Student: What is the starting design, and how does it sit on its target?

The target is a carrier domain-containing protein from Leptospira: MEDKVKQIMAKVFAVDISQITEAIAPGKLKAWDSIRHMKMILALEEEFGIEFEPEEIGQMLNLKLVLNILSEKV

The binder is a nanobody, numbered sequentially along its chain like the target: EVQLVESGGGLVQPGGSLRLSCTASGMKYRINNMGWYRQAPGNQRELAATINVLGNINYADSVKGRFTISRDKNTVYLQMNSLKPEDTAVYYCHLSAFRLLDDLESYWGQGTQVTVSS

Predicted complex (target, then binder):
């Protein structure tokens, strides 16, 4: 799961996968703006066959939170 | 179809307060940005306040410190304090949302009249 999530994030943010670390977040990774955030959400939903709730979408603000929230829905 | 239900407008005295609300229904939960624009007679529609999915807020300079925007799920609120006659306008709820990847669309409410007059 984690490797696929990192692949998706790297593609959406247009960065090398090595940059997808526990340290990235909106405001720290410049590419992580609101538009790309929503593109990441849509890509994760398609890959894992799930739908995030509005409150979950706004909380997925780092790799750990993305993985934790995703793991509760798969 | 996206539907926007607006409420909270009206007539108030200068220095008064109003609270606008707007609830989005029938939409996917892929909202990027929500807020209000306003239009006074004879003027262009202008941004008043918006809040995006990351919690970033944008206010027009003319309302900073007097208006407060907040969001709860698919409902956005605009608390308008210290109202002035120049705030008189129709306030339109607006949202932008992704329907598909790379397909950002705008949706508008019917508008709510706010009148500030003594």
């Amino acid at each position: 799961m984690e490797d696929k999530v990192k692949q998706i994030m790297a593609k959406v943010f247009a960065v090398d996968i090595s940059q997808i670390t526990e340290a990235i977040a909106p405001g720290k990774l410049k590419a992580w703006d609101s538009i790309r955030h929503m593109k990441m959400i849509l890509a994760l939903e398609e890959e894992f066959g799930i739908e995030f709730e509005p409150e979950e979408i706004g909380q997925m603000l780092n790799l750990k939170l993305v993985l934790n929230i995703l793991s509760e829905k798969v | 179809e996206v539907q926007l239900v607006e409420s909270g407008g009206g007539l108030v005295q200068p220095g008064g307060s109003l609270r606008l609300s707007c609830t989005a229904s029938g939409m996917k939960y892929r909202i990027n940005n929500m807020g209000w624009y306003r239009q006074a007679p004879g003027n262009q529609r202008e941004l008043a306040a918006t809040i995006n999915v990351l919690g970033n807020i944008n206010y027009a300079d003319s309302v900073k410190g007097r208006f407060t925007i907040s969001r709860d799920k698919n409902t956005v609120y605009l608390q308008m304090n210290s109202l002035k006659p120049e705030d008189t306008a129709v306030y339109y709820c607006h949202l932008s949302a992704f329907r598909l990847l790379d397909d950002l669309e705008s949706y508008w409410g019917q508008g709510t009249q706010v009148t500030v007059s003594s």

Tutor: Every structure and binding outcome here is computed, a judgment of a modelled interface rather than a measurement. The nanobody's three binding loops gather around the target helix that begins near Ser34. In CDR1, Arg30 lies against target Met38 and Leu42 and forms a salt bridge with Glu45, while Asn32 hydrogen-bonds to target Ser34. In CDR2, Asn52, Val53 and Leu54 surround that serine, with Val53 reaching target His37 and Met38, and Leu54 reaching target Pro26, Asp33 and His37. In CDR3, Phe98 covers target Met38, Lys39 and Leu42, Leu101 also meets Leu42, and Asp102 pairs with target Lys39.

Student: What does the binder mutation Phe98Met do?

Tutor: Predicted binding is improved, so this becomes the running best. Methionine covers the same target Met38, Lys39 and Leu42 as the ring does, and binder Leu104 now reaches target Ile35. The flexible side chain may let CDR3 settle differently in this design.

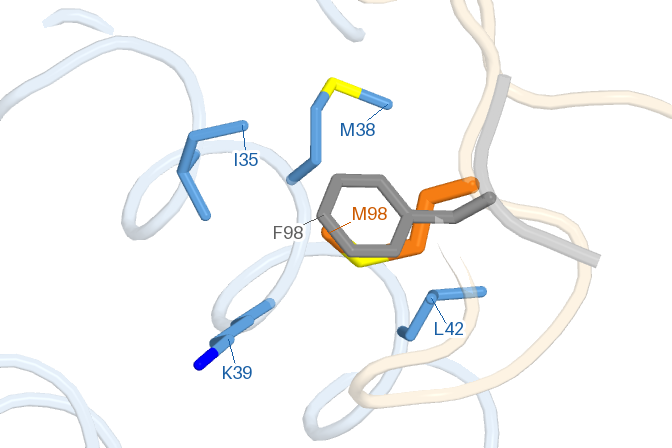
Phe98Met beside target Ile35, Met38, Lys39 and Leu42, with the old side chain gray, the new one orange and target residues blue. In every panel, a dashed line is a polar contact in that particular model; the description keeps to bonds found in a majority of the models.

Student: What about Asn32Ile + Leu54Ala + Asp102Glu?

Tutor: Predicted binding is greatly reduced, and the running best stands. The variant cannot be placed reliably, so its contacts are unknown. The mutations remove a hydrogen-bonding partner for target Ser34, trim the leucine beside target Pro26 and His37, and lengthen the partner of target Lys39. Any could be responsible.

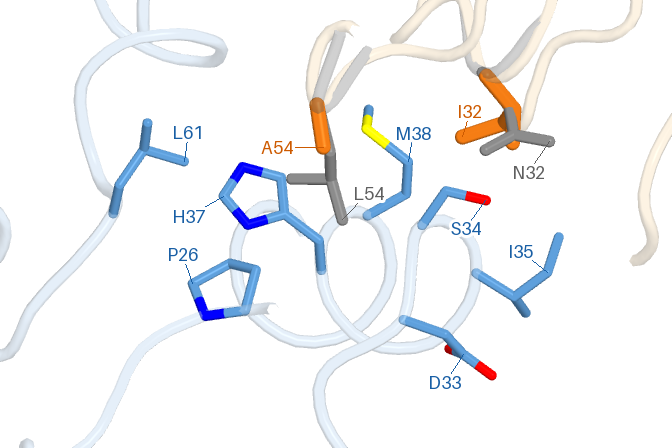
Leu54Ala and Asn32Ile, laid onto the earlier design's pose, near target Pro26, Ser34, Ile35 and His37.

Student: And Asn32Val + Leu100Gly + Leu101Ile?

Tutor: This is a better predicted binder, and all three mutations carry forward. Val32 trades the hydrogen bond to target Ser34 for close contact with Ser34, Ile35 and Met38, a largely nonpolar patch that plausibly suits valine. Position 100 only grazes target Leu42 either way, and position 101, now beside target Lys39, stays there. Valine makes the clearest change, but is not tested alone.

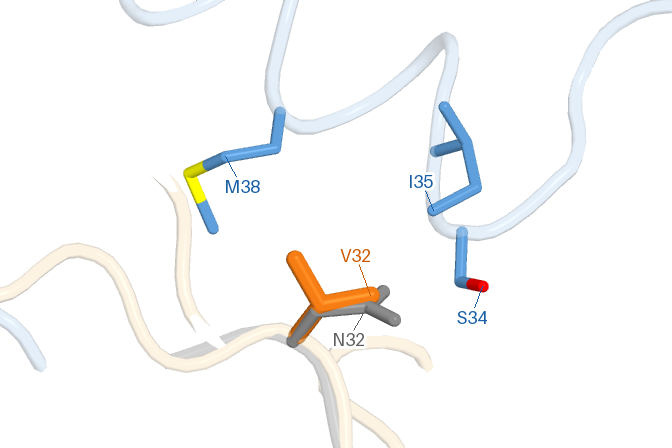
Asn32Val beside target Ser34, Ile35 and Met38.

Student: How does Lys28Tyr + Val53Ser fare?

Tutor: It is a poorer predicted binder and is dropped. In the running best, Lys28 forms a salt bridge with target Glu51, whereas tyrosine finds no lasting partner. Ser53 hydrogen-bonds to the backbone of target Ser34 but gives up valine's contact with His37 and Met38. Binder Leu104 also leaves target Ile35. The new bond apparently cannot repay these losses.

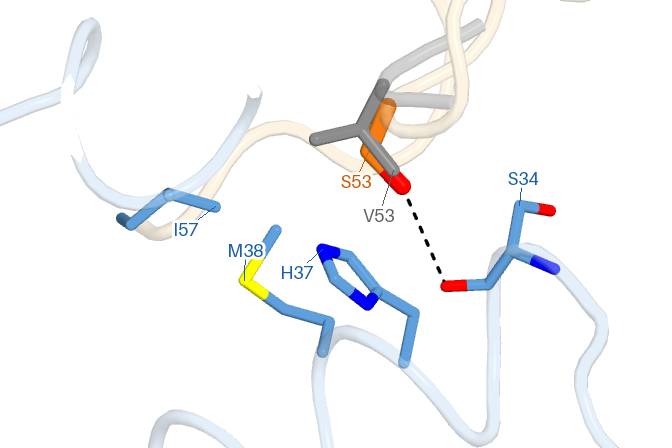
Val53Ser beside target Ser34, His37, Met38 and Ile57.

Student: What happens with Leu54Thr + Met98Ile?

Tutor: Predicted binding falls sharply, so neither is kept. Leu54 normally lies against target Pro26, Asp33, Ser34 and His37, and Met98 against target Met38, Lys39 and Leu42. Both replacements branch next to the backbone and have less reach, which might spoil the fit, but there is no trustworthy structure to show it.

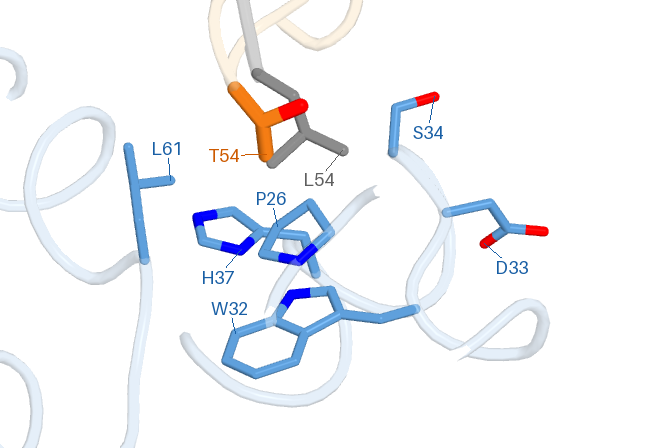
Leu54Thr near target Pro26, Asp33, Ser34 and His37.

Student: Next is Arg30Tyr + Val53Tyr.

Tutor: The pair improves predicted binding and becomes the running best. Tyr30 replaces the salt bridge to target Glu45 with a hydrogen bond, keeps Met38, Leu42 and Ile57, and adds Ile41. Tyr53 extends past target His37 and Met38 to Ile57 and Gly58, hydrogen-bonding to the Gly58 backbone. Binder Asn52 and the backbones of residues 53 and 54 now bond to target Ser34, though Leu54 loses target His37 and Leu104 loses target Ile35. Tyrosine seems suited to both sites, with a ring for nonpolar surface and a hydroxyl for its polar rim.

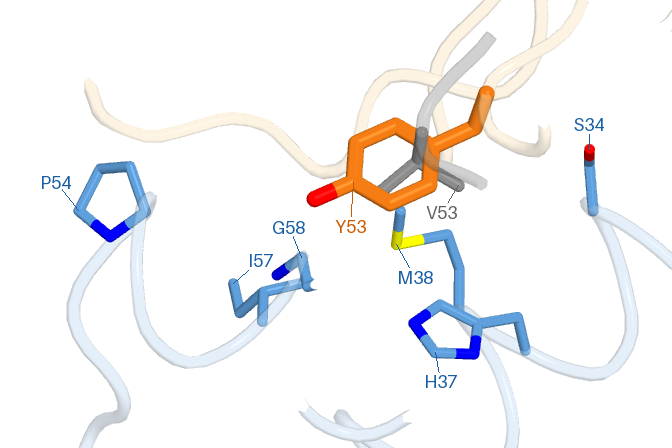
Val53Tyr beside target Ser34, His37, Met38, Ile57 and Gly58.

Student: What of Asn52Asp + Met98Phe?

Tutor: Predicted binding is improved, and both carry forward. Asp52 keeps the hydrogen bond to target Ser34, where a charged acceptor may serve better. The restored Phe98 adds target Ile35 to Met38, Lys39 and Leu42, while binder Ile101 shifts from target Lys39 to Leu42. Since methionine is favored in step 1, either the preference depends on the neighbors or aspartate supplies the gain.

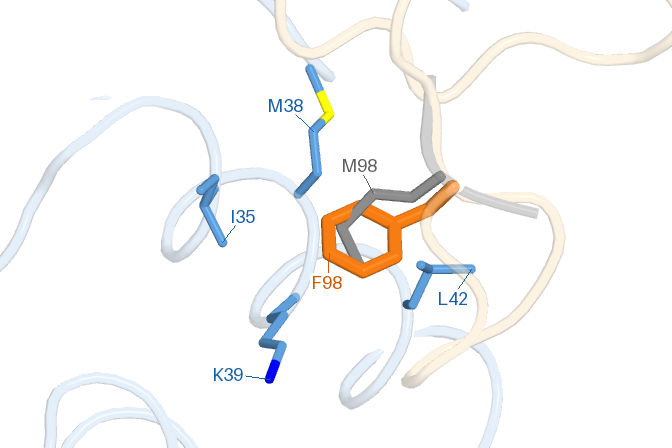
Met98Phe beside target Ile35, Met38, Lys39 and Leu42.

Student: How about Tyr30Phe + Leu54Ile?

Tutor: That is a much poorer predicted binder, and it is set aside. Lacking the hydroxyl, Phe30 loses the hydrogen bond to target Glu45, and it also loses Ile41. Ile54 gains target His37 and Leu61, but the backbone bonds from binder residues 53 and 54 to target Ser34 disappear. Binder Val32 also slips off target Ile35 and Met38. These modest chemical changes seem to unsettle both loops.

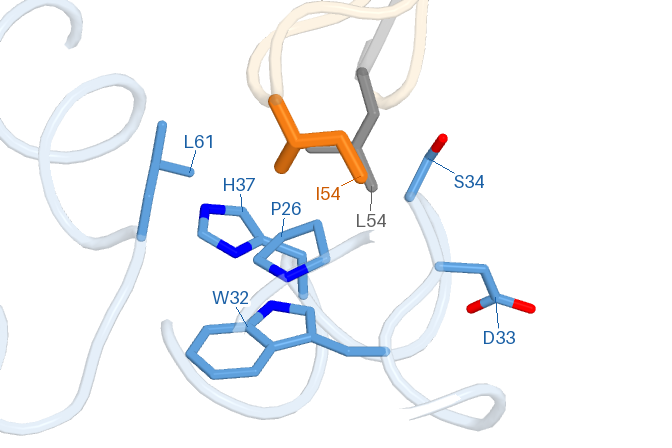
Leu54Ile beside target Pro26, Asp33, Ser34, His37 and Leu61.

Student: And Tyr30Gly + Ile101Leu?

Tutor: Predicted binding is heavily reduced, so the running best stays. Glycine leaves target Met38, Ile41, Leu42 and Glu45 largely uncovered, and Leu101 lacks isoleucine's close fit against target Leu42 and Ala43. Despite some new contacts elsewhere, binder Lys28 loses target Glu51, and binder Asp52 and Tyr53 lose their bonds to target Ser34. Removing the ring probably accounts for much of this.

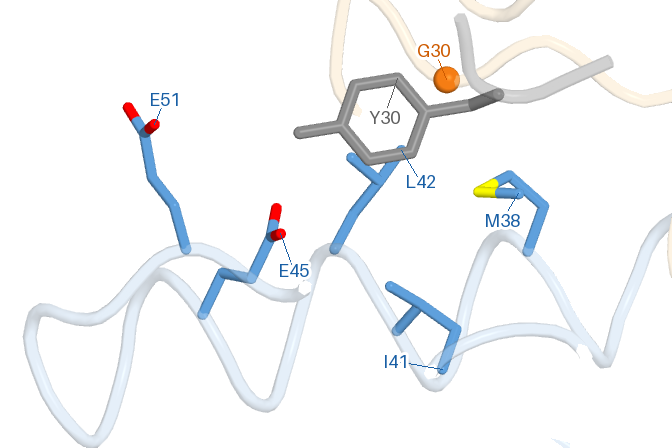
Tyr30Gly near target Met38, Ile41, Leu42 and Glu45.

Student: What does Tyr30Arg + Leu54Phe give?

Tutor: Predicted binding is essentially unchanged, and the pair is not adopted. Arg30 lays its long chain along target Met38, Leu42 and Ile57, forms a salt bridge with Glu45 and bonds to the backbone of target Phe52. Phe54 keeps leucine's contacts, including the backbone bond to target Ser34, and adds target Trp32 and His37. Both look tolerated, although a gain at one could mask a loss at the other.

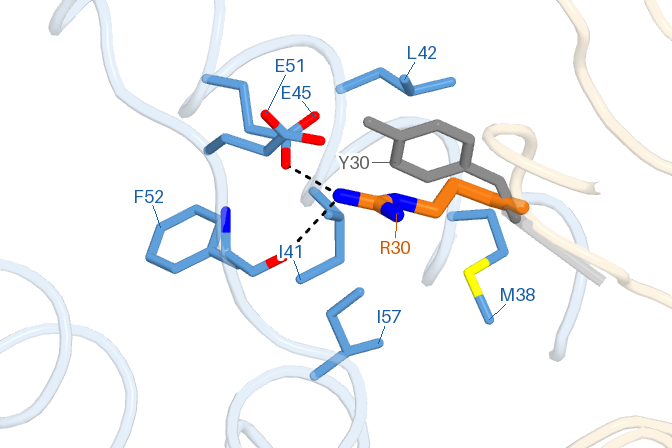
Tyr30Arg beside target Met38, Leu42, Glu45, Phe52 and Ile57.

Student: Then Asp52Gln + Tyr53Arg?

Tutor: It makes a far poorer predicted binder and is discarded. The longer Gln52 only brushes target Ser34, without the hydrogen bond. Arg53 keeps its backbone bond to that serine and its contact with target Met38, but loses His37, Ile57 and Gly58. A flexible, charged chain seems a poor substitute for the ring.

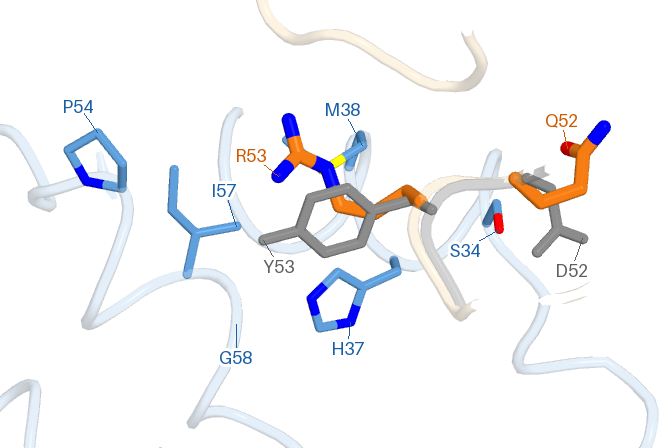
Tyr53Arg and Asp52Gln near target Ser34, His37, Met38, Ile57 and Gly58.

Student: What about Val32Ile + Tyr53Gly?

Tutor: Predicted binding is greatly reduced, and neither is retained. Ile32 holds target Ile35 and Met38 but loses Ser34. Gly53 has no side chain to span target His37, Ile57 and Gly58, and binder residues 52 to 54 all lose their hydrogen bonds to target Ser34. That suggests the tyrosine helps position its whole loop.

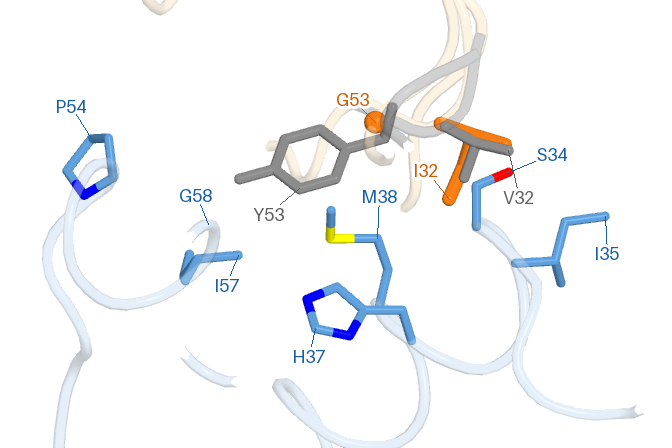
Tyr53Gly and Val32Ile near target Ser34, Ile35, Met38 and Ile57.

Student: And Val32Ile + Tyr53Lys?

Tutor: Again predicted binding drops steeply, leaving the running best in place. No dependable arrangement emerges, so contacts cannot explain it. Lysine lacks the flat ring that covers target His37, Met38 and Ile57, but isoleucine might also crowd valine's spot beside target Ser34.

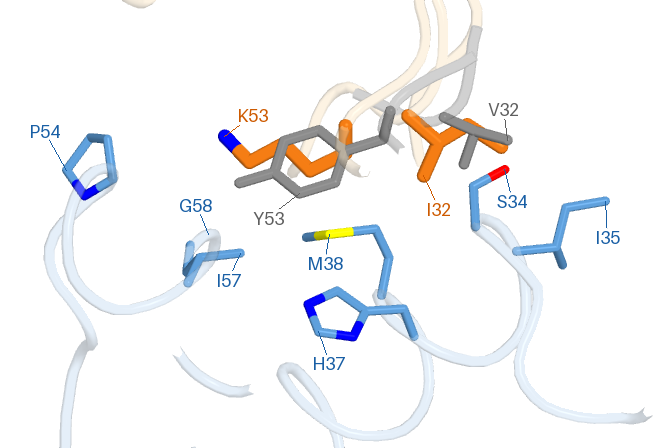
Tyr53Lys and Val32Ile near target Ser34, Ile35, His37, Met38 and Ile57.

Student: How does Val32Asn + Tyr53Val do?

Tutor: Returning to these starting residues gives a poorer predicted binder, so they are not kept. Asn32 hydrogen-bonds to target Ser34 and the Ile35 backbone but loses Met38. Val53 touches target Ser34, His37 and Met38 yet falls short of Ile57 and Gly58, and binder residues 52 to 54 lose their bonds to target Ser34. Valine's remaining coverage may explain why the decline is milder than with glycine.

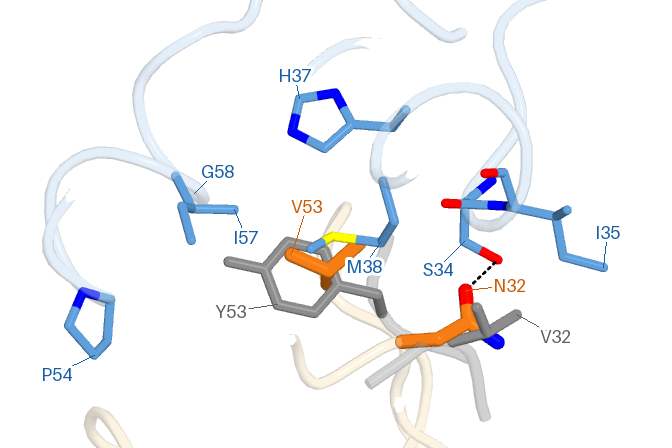
Tyr53Val and Val32Asn near target Ser34, Ile35, His37 and Met38.

Student: What is the outcome of Ile31Glu + Tyr53Arg?

Tutor: Predicted binding is strongly reduced, and the pair is dropped. Position 31 only skims target Met38 either way, though adding a charge could affect the loop. Arg53 meets target Met38 and Ile57 but loses His37, Gly58 and the backbone bond to Ser34, as binder Leu54 also loses its bond to that serine. Arginine now features in two large declines with different partners, which casts suspicion on it.

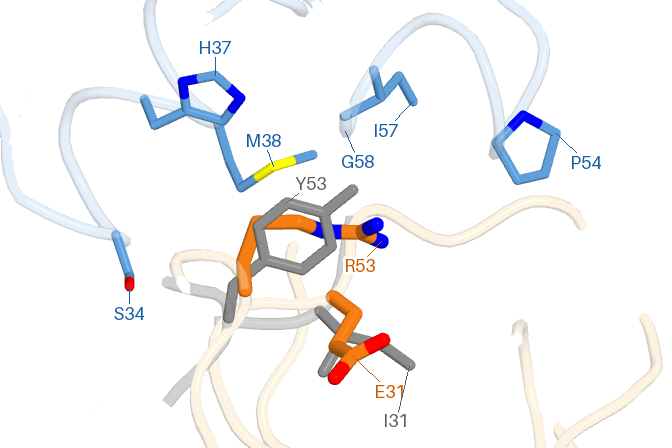
Tyr53Arg and Ile31Glu near target Ser34, His37, Met38, Ile57 and Gly58.

Student: And Asn33Gly + Ser96Leu?

Tutor: This is a better predicted binder and takes over as the running best. Neither binder position touches the target consistently, before or after, so contacts do not explain it. The pair might help the nanobody support its own loops, but that is conjecture.

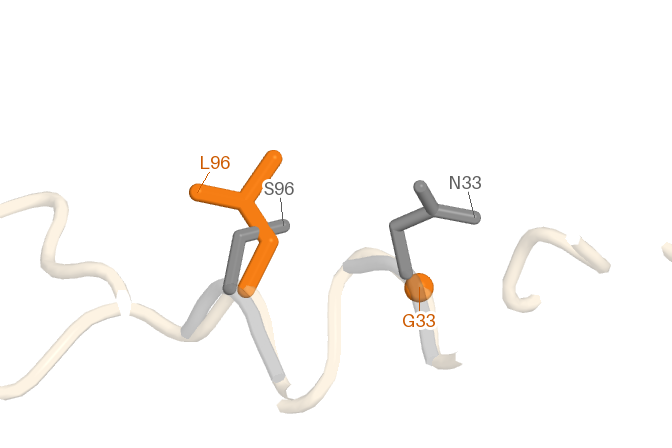
Asn33Gly and Ser96Leu, with no target residue close enough to be drawn.

Student: What about Tyr53Trp + Ile101Leu?

Tutor: Predicted binding is reduced, so the running best holds. Trp53 keeps the backbone bond to target Ser34 and contacts with Met38 and Ile57, but loses His37 and Gly58, having no hydroxyl to offer the Gly58 backbone. Leu101 loosens from target Leu42 and Ala43, although binder Asp102 regains its salt bridge with target Lys39. Aromatic bulk alone appears insufficient, though leucine may share the blame.

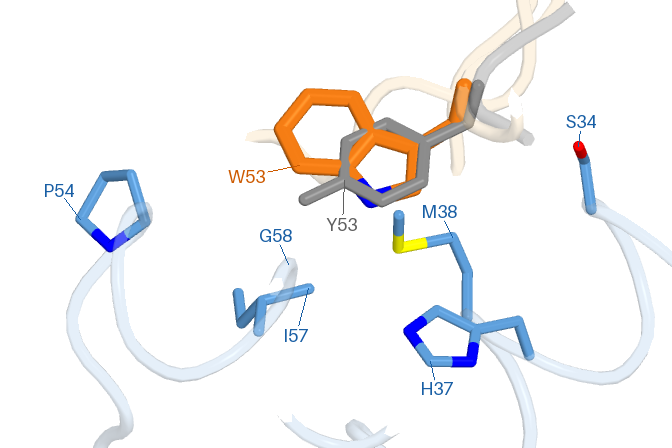
Tyr53Trp beside target Ser34, His37, Met38, Ile57 and Gly58.

Student: Which design is best overall?

Tutor: The one from step 16, a far better predicted binder than the start, with a confidently modelled interface. It carries Arg30Tyr + Asn32Val + Asn33Gly + Asn52Asp + Val53Tyr + Ser96Leu + Leu100Gly + Leu101Ile.

Its sequence is: EVQLVESGGGLVQPGGSLRLSCTASGMKYYIVGMGWYRQAPGNQRELAATIDYLGNINYADSVKGRFTISRDKNTVYLQMNSLKPEDTAVYYCHLLAFRGIDDLESYWGQGTQVTVSS

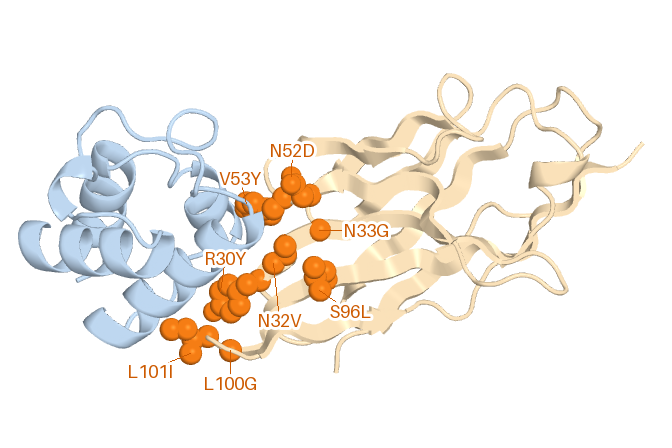
The whole final complex, with the target pale blue, the binder pale orange and side chains that differ from the start as orange spheres.

Student: So what does this target want from a binder?

Tutor: The predictions favor nonpolar cover around target Met38, edged with hydrogen bonds. Binder position 53 does best with tyrosine, spanning target His37 to Gly58. Position 30 suits a long side chain that covers target Leu42 and bonds to Glu45, tyrosine or perhaps arginine. Valine at 32, phenylalanine or methionine at 98 and isoleucine at 101 cover the helix from target Ile35 to Ala43. Aspartate at 52 and the backbone of 53 and 54 hold target Ser34, with leucine or possibly phenylalanine at 54 beside target Pro26. Lysine at 28 pairs with target Glu45 and Glu51, and Gly33 with Leu96 seems to help indirectly.

The predictions disfavor tiny or positively charged residues at 53, glycine or phenylalanine at 30, and small or beta-branched residues at 54. Those mutations all come in combinations, so the individual warnings are inferences, but losing the hydrogen bonds around target Ser34 is a recurring feature of the poorer predicted binders.